# Side-chain substitutions in a minibinder against a DUF4269 protein

The target was a DUF4269 domain-containing protein from Flavobacteriales.

Target sequence: MENIDFTAIAYLEKGNALQQKTFRIISEYNILQKLEGYDPLVVGTIPINIDVENSDVDIILQTNNVEKLQDIILLHFQQFDDFSVTVNEKESERILVSNFTIDNLPFEIYASSIPTNNQNGYLHMLKEYEILQHLGEDFRKKIIHLKENGYKTEPAFCKLLNIEGNPYIELLDYEFD

Starting binder sequence: MEDLSLREAFRLMRENGTPKEDQFRFIISYFRARGVLDPTKEQLKEYFTEFEIDDYYEFYYKFYGNFP

Predicted starting complex, target first:
């Protein structure tokens, strides 16, 4: 079983074409260094080799001060194509979402007050990676096929695994017997 | 009565091509006003197609239902 340190990006350097492009752009533009202090993690489908042509790079952050983070995001990223940044209120916490494109590679930054290793983006990626490791290459190809036909990642996993209900809740509870 | 007015407003939003995120926000607010934070697929089928329901869930958990 392959052990990848998803808290770093070194594994991307020798991966598939999009993984390698992700590594080059993050390194060339010092993206993680610019986000230092916010516990950045690269998550989503590119790290686990189920990316499709239009996949974006997902970066999750932790902060208790979204206004300060917004200033950092504007300082470093507002010059890039398709740039946006929003702050959203939800119950007793604030989240920040920013999007931009570098060299035709879309990025999405998501920040909340939750530590990044406990955020849904990281937990889903780890569960999905575990499933991919157990079920192998044929399962991975089926996931990619569904995603190419319009399925989002978690729903695609649930469809192939015959999991009913809300995919973003139920997939995390999936266990092998 | 109020429920009927809100259903008509949502129908018009869809007919007029209102952005999907705004449609999701409307339906989330509708359910939250009635004490439903995590509507079932059956409840959502009244408003959205199956693919839209999957998009609704992703949108909800990104912007509303932070876990844990």
């Amino acid at each position: 079983m392959e052990n990848i340190d998803f808290t770093a990006i070194a594994y991307l350097e020798k991966g598939n074409a999009l993984q390698q492009k992700t590594f080059r752009i993050i390194s060339e533009y010092n993206i993680l260094q610019k986000l230092e202090g916010y516990d950045p993690l690269v998550v989503g489908t590119i790290p686990i080799n189920i990316d499709v042509e239009n996949s974006d790079v997902d970066i999750i952050l932790q902060t208790n001060n979204v206004e300060k983070l917004q200033d950092i995001i504007l300082l470093h990223f507002q010059q890039f194509d398709d740039f946006s940044v929003t702050v959203n209120e939800k119950e007793s916490e604030r989240i920040l979402v920013s999007n931009f494109t570098i060299d035709n590679l879309p990025f999405e930054i998501y920040a909340s007050s939750i530590p990044t290793n406990n955020q849904n983006g990281y937990l889903h990626m780890l569960k999905e990676y575990e499933i991919l490791q157990h079920l192998g290459e044929d399962f991975r190809k089926k996931i990619i096929h569904l995603k190419e036909n319009g399925y989002k990642t978690e729903p695609a996993f649930c469809k192939l695994l015959n999991i009913e209900g809300n995919p973003y809740i139920e997939l995390l509870d999936y266990e092998f017997d | 009565m109020e429920d009927l007015s809100l259903r008509e407003a949502f129908r018009l939003m869809r007919e007029n091509g209102t952005p999907k995120e705004d449609q999701f926000r409307f339906i989330i607010s509708y359910f939250r006003a009635r004490g439903v934070l995590d509507p079932t697929k059956e409840q959502l089928k009244e408003y959205f197609t199956e693919f839209e329901i999957d998009d609704y869930y992703e949108f909800y958990y990104k912007f509303y239902g932070n876990f844990p």

Every structure and every change in binding described here was computed, and none was measured.

## Tyr57→Leu

The first candidate carried Tyr57→Leu in the binder's fourth helix, and predicted binding stayed about the same. The starting design could not be placed reliably on the target, whereas Leu57 rested against the target's Asn166 and Tyr168. That brought no clear advantage, so the starting design remained the current lead.

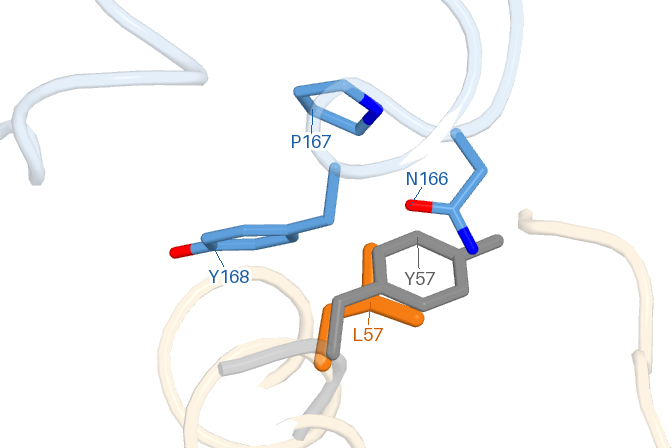
Tyr57→Leu, with the old side chain in gray, the new one in orange, and target residues Asn166, Pro167 and Tyr168 in blue. Dashes in these pictures mark polar contacts in a single prediction; the text goes by what most predictions agree on, which may be fewer bonds.

## Tyr61→Ser

One helical turn along, Tyr61→Ser gave a predicted gain. The binder now had a defined position, with Ser61 hydrogen-bonded to the target's Asn120 and lying against its Tyr168. A small polar side chain may have let the helix approach where a bulky ring could not. This candidate became the current lead.

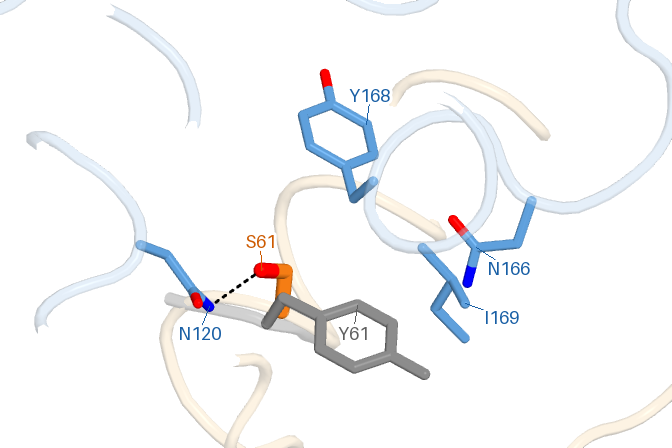
Tyr61→Ser with target residues Asn120, Asn166, Tyr168 and Ile169.

## Lys62→Ala + Asn66→Ser

Lys62→Ala + Asn66→Ser made a much poorer predicted binder. In the current lead, Lys62 on the fourth helix formed a salt bridge with the target's Glu108, leaned on its Tyr110 and made a backbone hydrogen bond to that tyrosine. Asn66, in the following loop, only grazed the target's Lys90 and Ile114. The candidate had no dependable placement. Losing the lysine seemed the likelier cause, although the pair did not separate the effects.

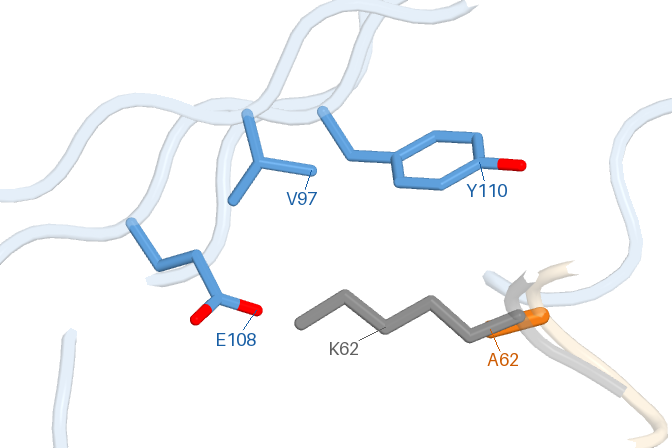
Lys62→Ala with target residues Val97, Glu108 and Tyr110.

## Asn66→Ile

Asn66→Ile alone left predicted binding essentially unchanged. The asparagine's glancing contacts with the target's Lys90 and Ile114 gave way to an equally faint touch on its Asn120. The position apparently contributed little at this stage, and the substitution was not kept.

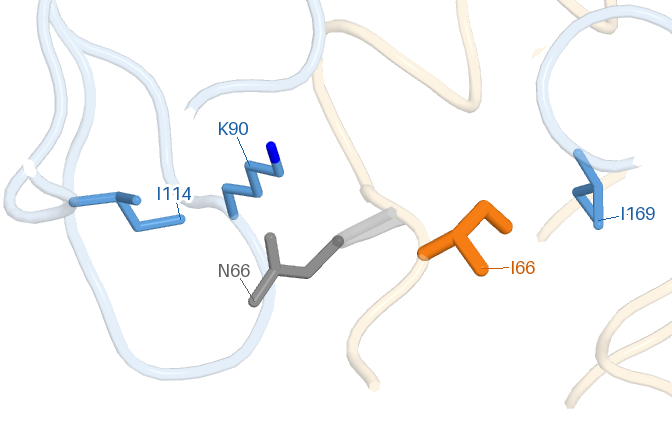
Asn66→Ile with target residues Lys90, Ile114 and Ile169.

## Phe67→Pro

Next door, Phe67→Pro produced a predicted loss. Phe67 had merely brushed the target's Asn118 and Ile169, yet with proline the binder's position became uncertain. Such light contacts hardly explained the result. Proline restricts the backbone and may have disfavored a useful loop shape.

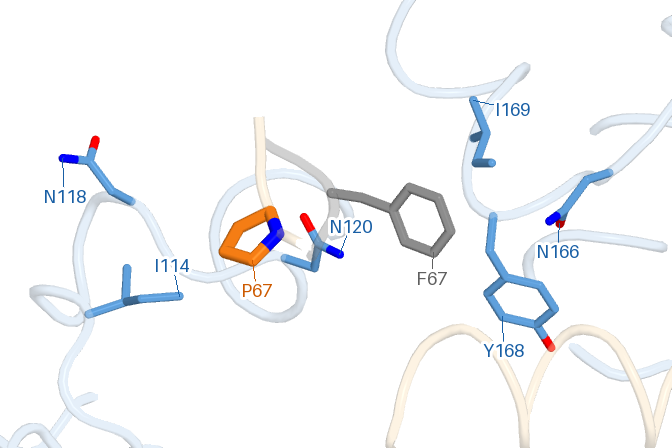
Phe67→Pro with target residues Ile114, Asn118, Asn120, Asn166, Tyr168 and Ile169.

## Phe51→Ala + Asp54→Tyr

With Phe51→Ala + Asp54→Tyr, both in the fourth helix, the binder was predicted to bind more tightly. Position 51 gave up its contact with the target's Tyr151, while position 54, previously against the target's Pro155, now reached Pro167 as well. Aromatic rings sit well on prolines, a plausible reason for the gain, though neither substitution was tried alone.

Elsewhere, binder Asn66 gained a hydrogen bond to the backbone of target Asn118, and binder Asp38 met target Ile169, close to the like charge of Glu170. Salt bridges from binder Arg32 to target Glu91 and from binder Asp55 to target Lys152 were lost. Both substitutions were carried forward.

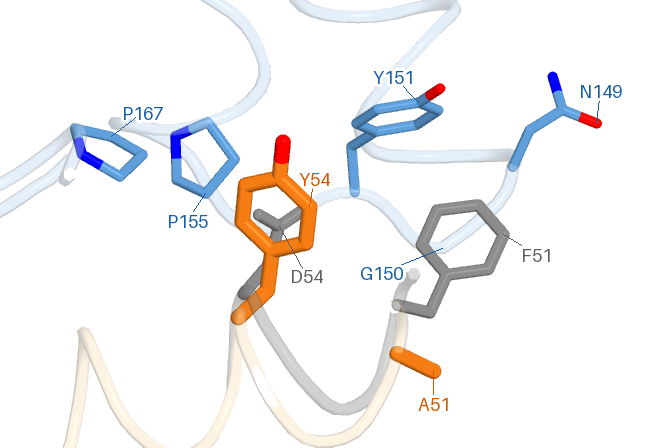
Phe51→Ala + Asp54→Tyr with target residues Asn149, Gly150, Tyr151, Pro155 and Pro167.

## Asp3→Asn

Asp3→Asn, in the loop at the binder's amino terminus, brought a large predicted loss. Asp3 had no lasting contact with the target, but the candidate could no longer be positioned with confidence. The contacts did not explain this result.

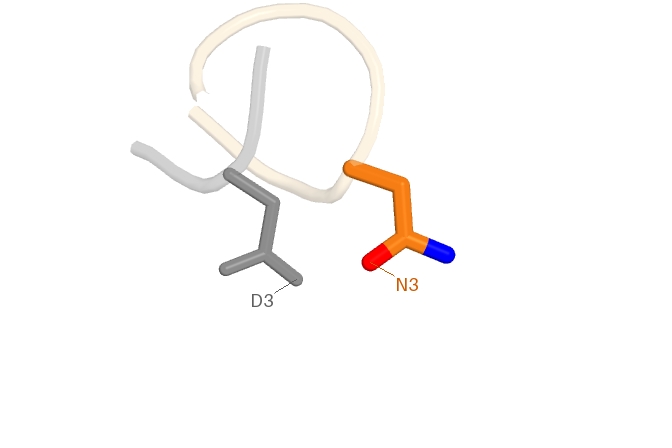
Asp3→Asn, with the candidate laid onto the earlier design's pose and no target residue near enough to draw.

## Tyr57→Phe + Glu58→Lys

The candidate with Tyr57→Phe + Glu58→Lys was predicted to bind far more weakly. Tyr57 had lain along the target loop from Gly165 to Tyr168, while Glu58 paired with the target's Lys152 and touched its Tyr168. No reliable arrangement survived. Putting a positive charge opposite Lys152 probably mattered more than removing a hydroxyl, but the two changes came together.

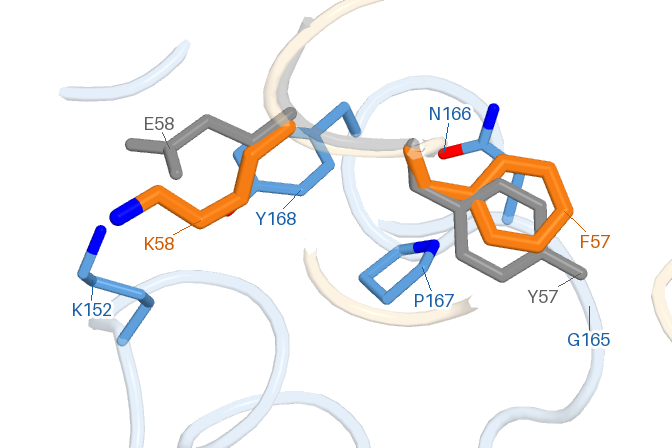
Tyr57→Phe + Glu58→Lys laid onto the earlier design's pose, with target residues Lys152 and Gly165 through Tyr168.

## Lys62→Arg + Phe67→Leu

Lys62→Arg + Phe67→Leu yielded a poorer predicted binder. Arginine preserved the salt bridge to the target's Glu108 and the backbone hydrogen bond to its Tyr110, but no longer packed against that ring. Phe67 had by now settled against the target's Glu93, Ile95 and Ile114, whereas leucine found no steady partner. Binder Asn66 also lost its contacts with target Asn118, Gln119 and Asn120. Looser packing at either substituted position could have been responsible.

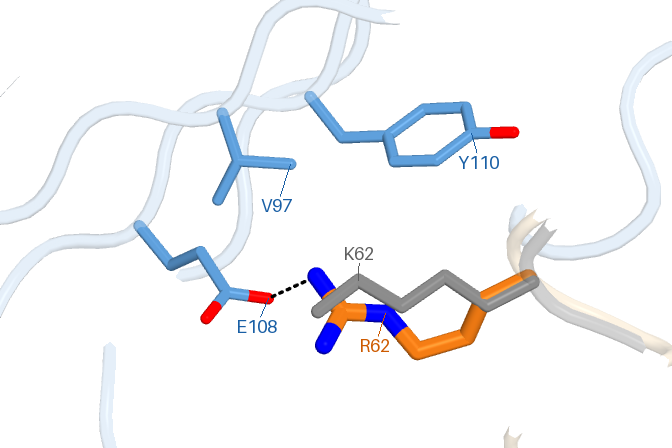
Lys62→Arg with target residues Val97, Glu108 and Tyr110.

## Arg25→Asp

In the binder's second helix, Arg25→Asp delivered a predicted gain. Arg25 had formed a salt bridge with the target's Glu91, but it also pressed against the target's positively charged Lys90. Aspartate turned that like-charge encounter into a salt bridge with Lys90, and binder Arg32 regained its pairing with Glu91. Binder Phe63 also picked up contact with Lys90, and binder Phe67 with target Ser112. Better charge matching was the likely explanation, and this candidate became the current lead.

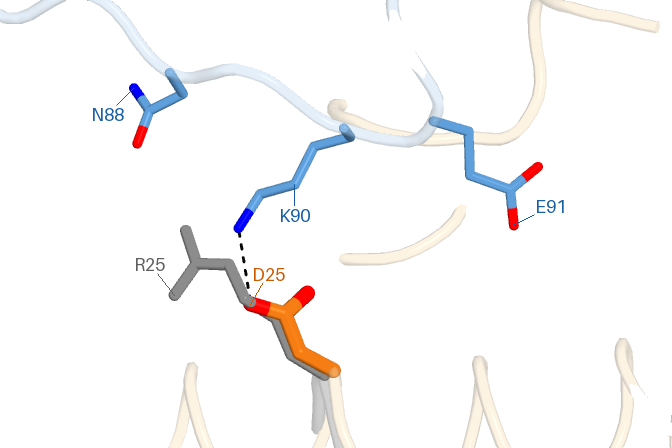
Arg25→Asp with target residues Asn88, Lys90 and Glu91.

## Arg32→Met + Glu58→Gln

Arg32→Met + Glu58→Gln led to a large predicted loss. Each substitution neutralized a salt-bridge partner: Arg32 had paired with the target's Glu91, and Glu58 with its Lys152. The candidate lacked a well-defined position. Since the new side chains were broadly similar in length, charge probably mattered, though the share of each site remained unknown.

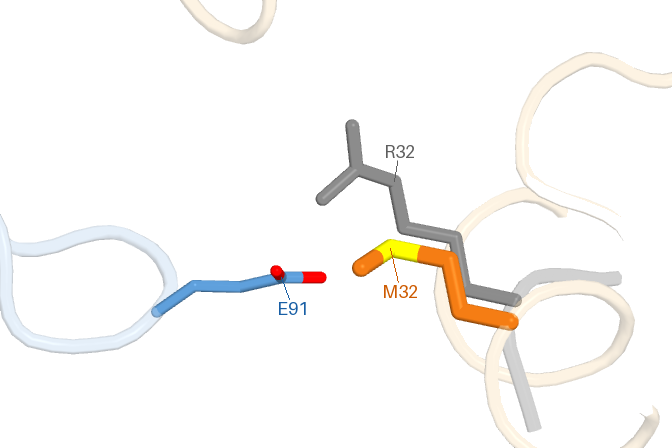
Arg32→Met laid onto the earlier design's pose, with target residue Glu91.

## Asp38→Trp + Phe67→Leu

With Asp38→Trp + Phe67→Leu, the design was a far poorer predicted binder. Asp38, in a binder loop, had sat near the target's like-charged Glu170, so replacing it might have offered relief. Phe67, however, had covered the target's Glu93, Ile95, Ser112 and Ile114. The modelled complex became unreliable, perhaps because tryptophan was too bulky, because leucine could not stand in for the ring, or both.

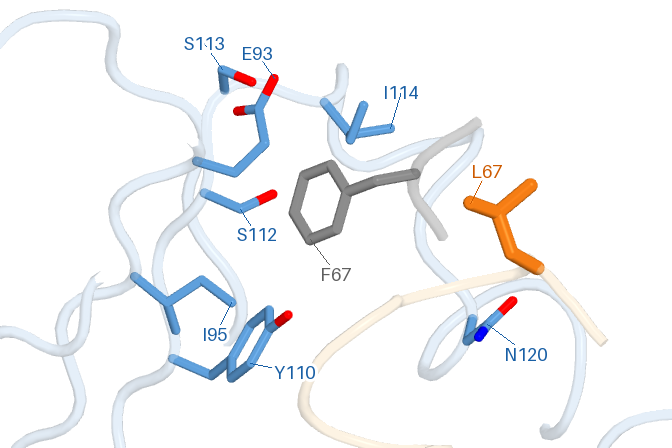
Phe67→Leu laid onto the earlier design's pose, with target residues including Glu93, Ile95, Ser112 and Ile114.

## Glu58→Asp + Phe63→Leu

Glu58→Asp + Phe63→Leu, both in the fourth helix, caused a steep predicted loss. Glu58 had reached the target's Lys152, and Phe63 had rested on target strand residues Asn88, Lys90, Ile95 and Val97. The substitutions preserved charge at one site and hydrophobicity at the other, yet no convincing placement emerged. Reach or shape therefore seemed important at one or both.

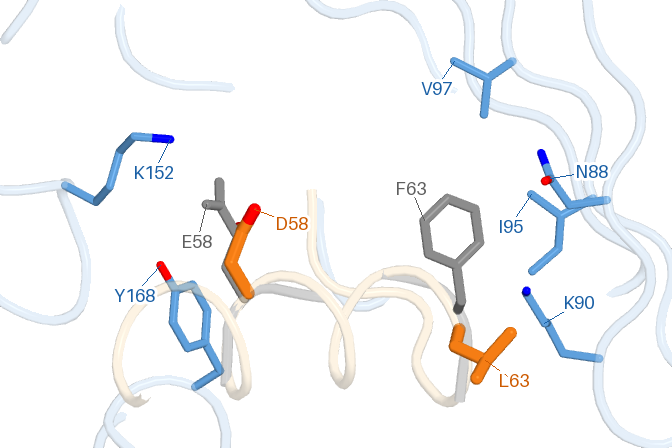
Glu58→Asp + Phe63→Leu laid onto the earlier design's pose, with target residues Asn88, Lys90, Ile95, Val97, Lys152 and Tyr168.

## Tyr64→Lys

After Tyr64→Lys, also in the fourth helix, the binder was predicted to bind much more weakly. Tyrosine had lain against the target's Lys90 and Glu91. Lysine kept only Glu91, forming a salt bridge with it, while binder Arg32 lost its own bridge to that residue. Binder Asp25 stopped packing against Lys90 and came near the like charge of Glu91, and binder Phe63 lost target Asn88.

Even an added salt bridge from binder Asp22 to target Lys90 did not compensate. The lysine appeared to disrupt a network whose charges were already matched.

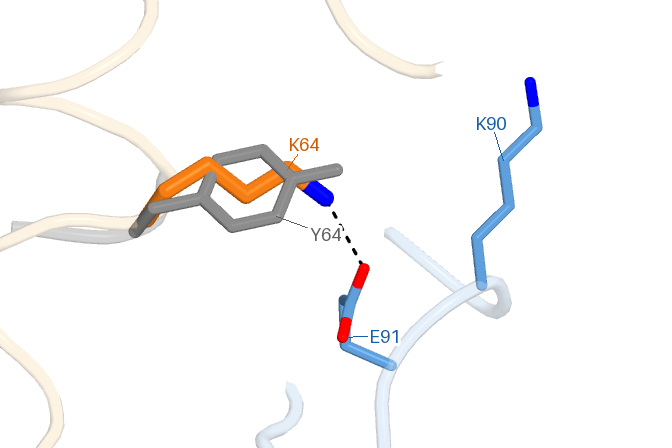
Tyr64→Lys with target residues Lys90 and Glu91.

## Lys62→Leu

On its own, Lys62→Leu gave a large predicted loss. Leucine retained both the packing and the backbone hydrogen bond with the target's Tyr110, but could not form the salt bridge to its Glu108. Nearby hydrogen bonds rearranged: target Asn120 exchanged binder Ser61 for the backbone of binder Gly65, and binder Asn66 switched from target Asn118 to Tyr110. Hydrophobic contact apparently could not replace the positive charge.

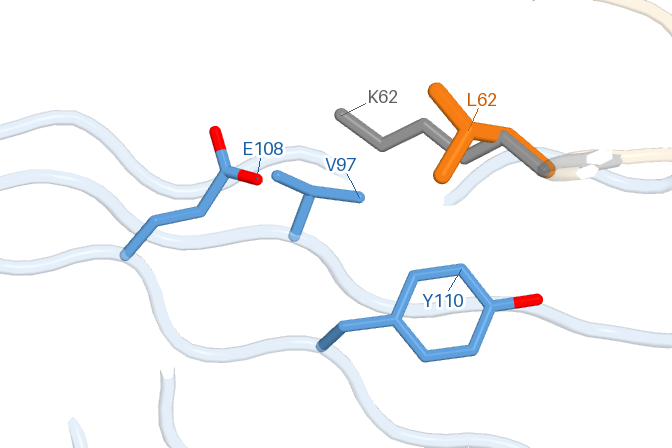
Lys62→Leu with target residues Val97, Glu108 and Tyr110.

## Lys62→Ser

Lys62→Ser made a far poorer predicted binder. The contacts with the target's Glu108 and Tyr110 disappeared, and the binder shifted so that the backbone of Ser62 bonded to target Lys90. Binder Tyr54 left the target's Pro155 and Pro167, and binder Asp25 lost its packing against Lys90. New polar contacts, including a salt bridge from binder Lys41 to target Glu164, did not make up the difference. This suggested that Lys62 helped hold the whole interface in register.

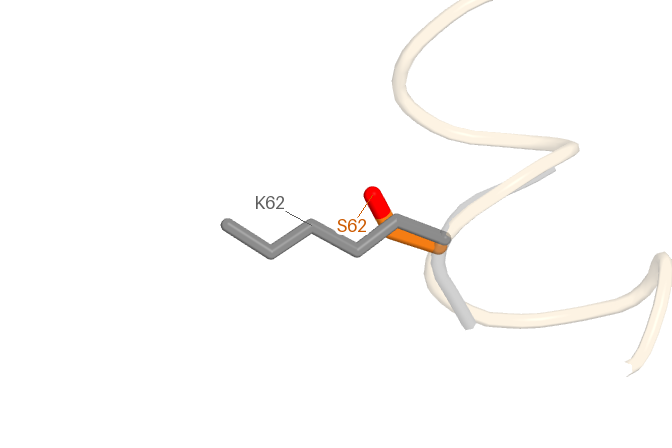
Lys62→Ser, with the old binder laid onto the new pose and no target residue near enough to draw.

## Arg7→Glu + Tyr57→Trp

Arg7→Glu + Tyr57→Trp produced a better predicted binder. Position 7, in the first helix, had no persistent target contact before or after. Tyr57 had been touching the target's Asn166, Pro167 and Tyr168, and tryptophan extended that coverage to Gly165. The broader ring may have fitted this loop better, although an indirect effect of the charge reversal could not be excluded. Both substitutions were kept.

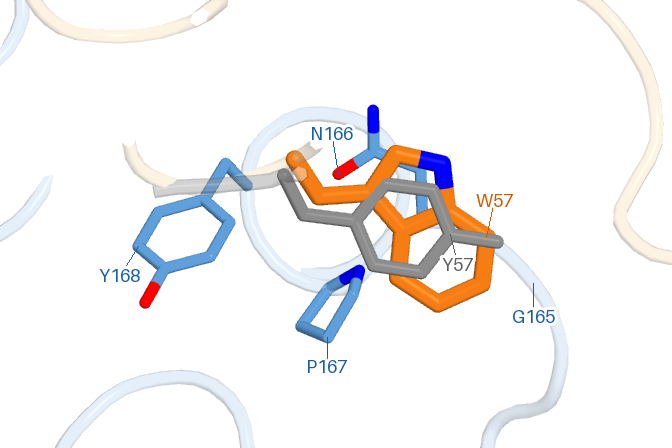
Tyr57→Trp with target residues Gly165, Asn166, Pro167 and Tyr168.

## The resulting design

That candidate was the best overall and a far better predicted binder than the start, with a confidently modelled interface. It carried Arg7→Glu + Arg25→Asp + Phe51→Ala + Asp54→Tyr + Tyr57→Trp + Tyr61→Ser.

Final binder sequence: MEDLSLEEAFRLMRENGTPKEDQFDFIISYFRARGVLDPTKEQLKEYFTEAEIYDYWEFYSKFYGNFP

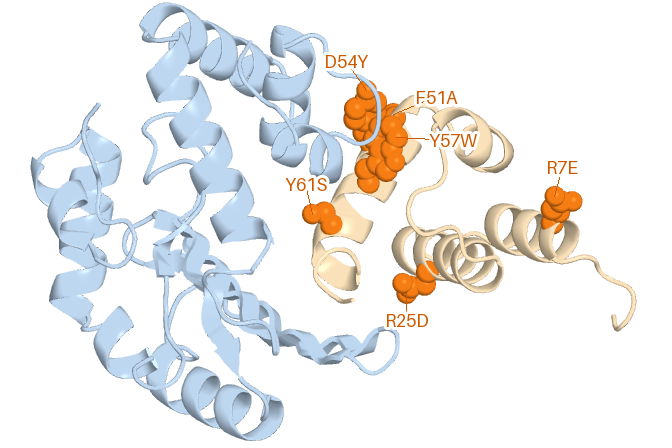
The whole final complex, with the target in pale blue, the binder in pale orange and the side chains that differ from the start as orange spheres.

## What the predictions favored

The binder's fourth helix carried most of the interface. The predictions favored designs with aromatic rings at positions 54 and 57, against the target's Pro155 and its Gly165 to Tyr168 loop, and a small hydrogen-bonding residue at 61, facing target Asn120. The clearest requirement was lysine at 62, pairing with target Glu108 while lying along Tyr110. Binder Phe63, Tyr64 and Phe67 supplied further aromatic contact around target Lys90, Ile95 and Ile114, and binder Asn66 added hydrogen bonds to target Asn118 and Asn120.

Around these contacts, the predictions favored matched charges: binder Asp25 with target Lys90, binder Arg32 with target Glu91, and binder Glu58 with target Lys152. The evidence for binder positions 32, 54, 58 and 63, and for tryptophan at 57, came from paired substitutions and was less certain.

The changes to avoid were those that neutralized or reversed these paired charges, removed the rings at 63, 64 or 67, or added a competing positive charge beside target Glu91. Binder Asp3 was also best left alone, for reasons the contacts did not reveal. A new salt bridge was not enough for a predicted gain, and appeared to help only when it suited the charges and packing around it.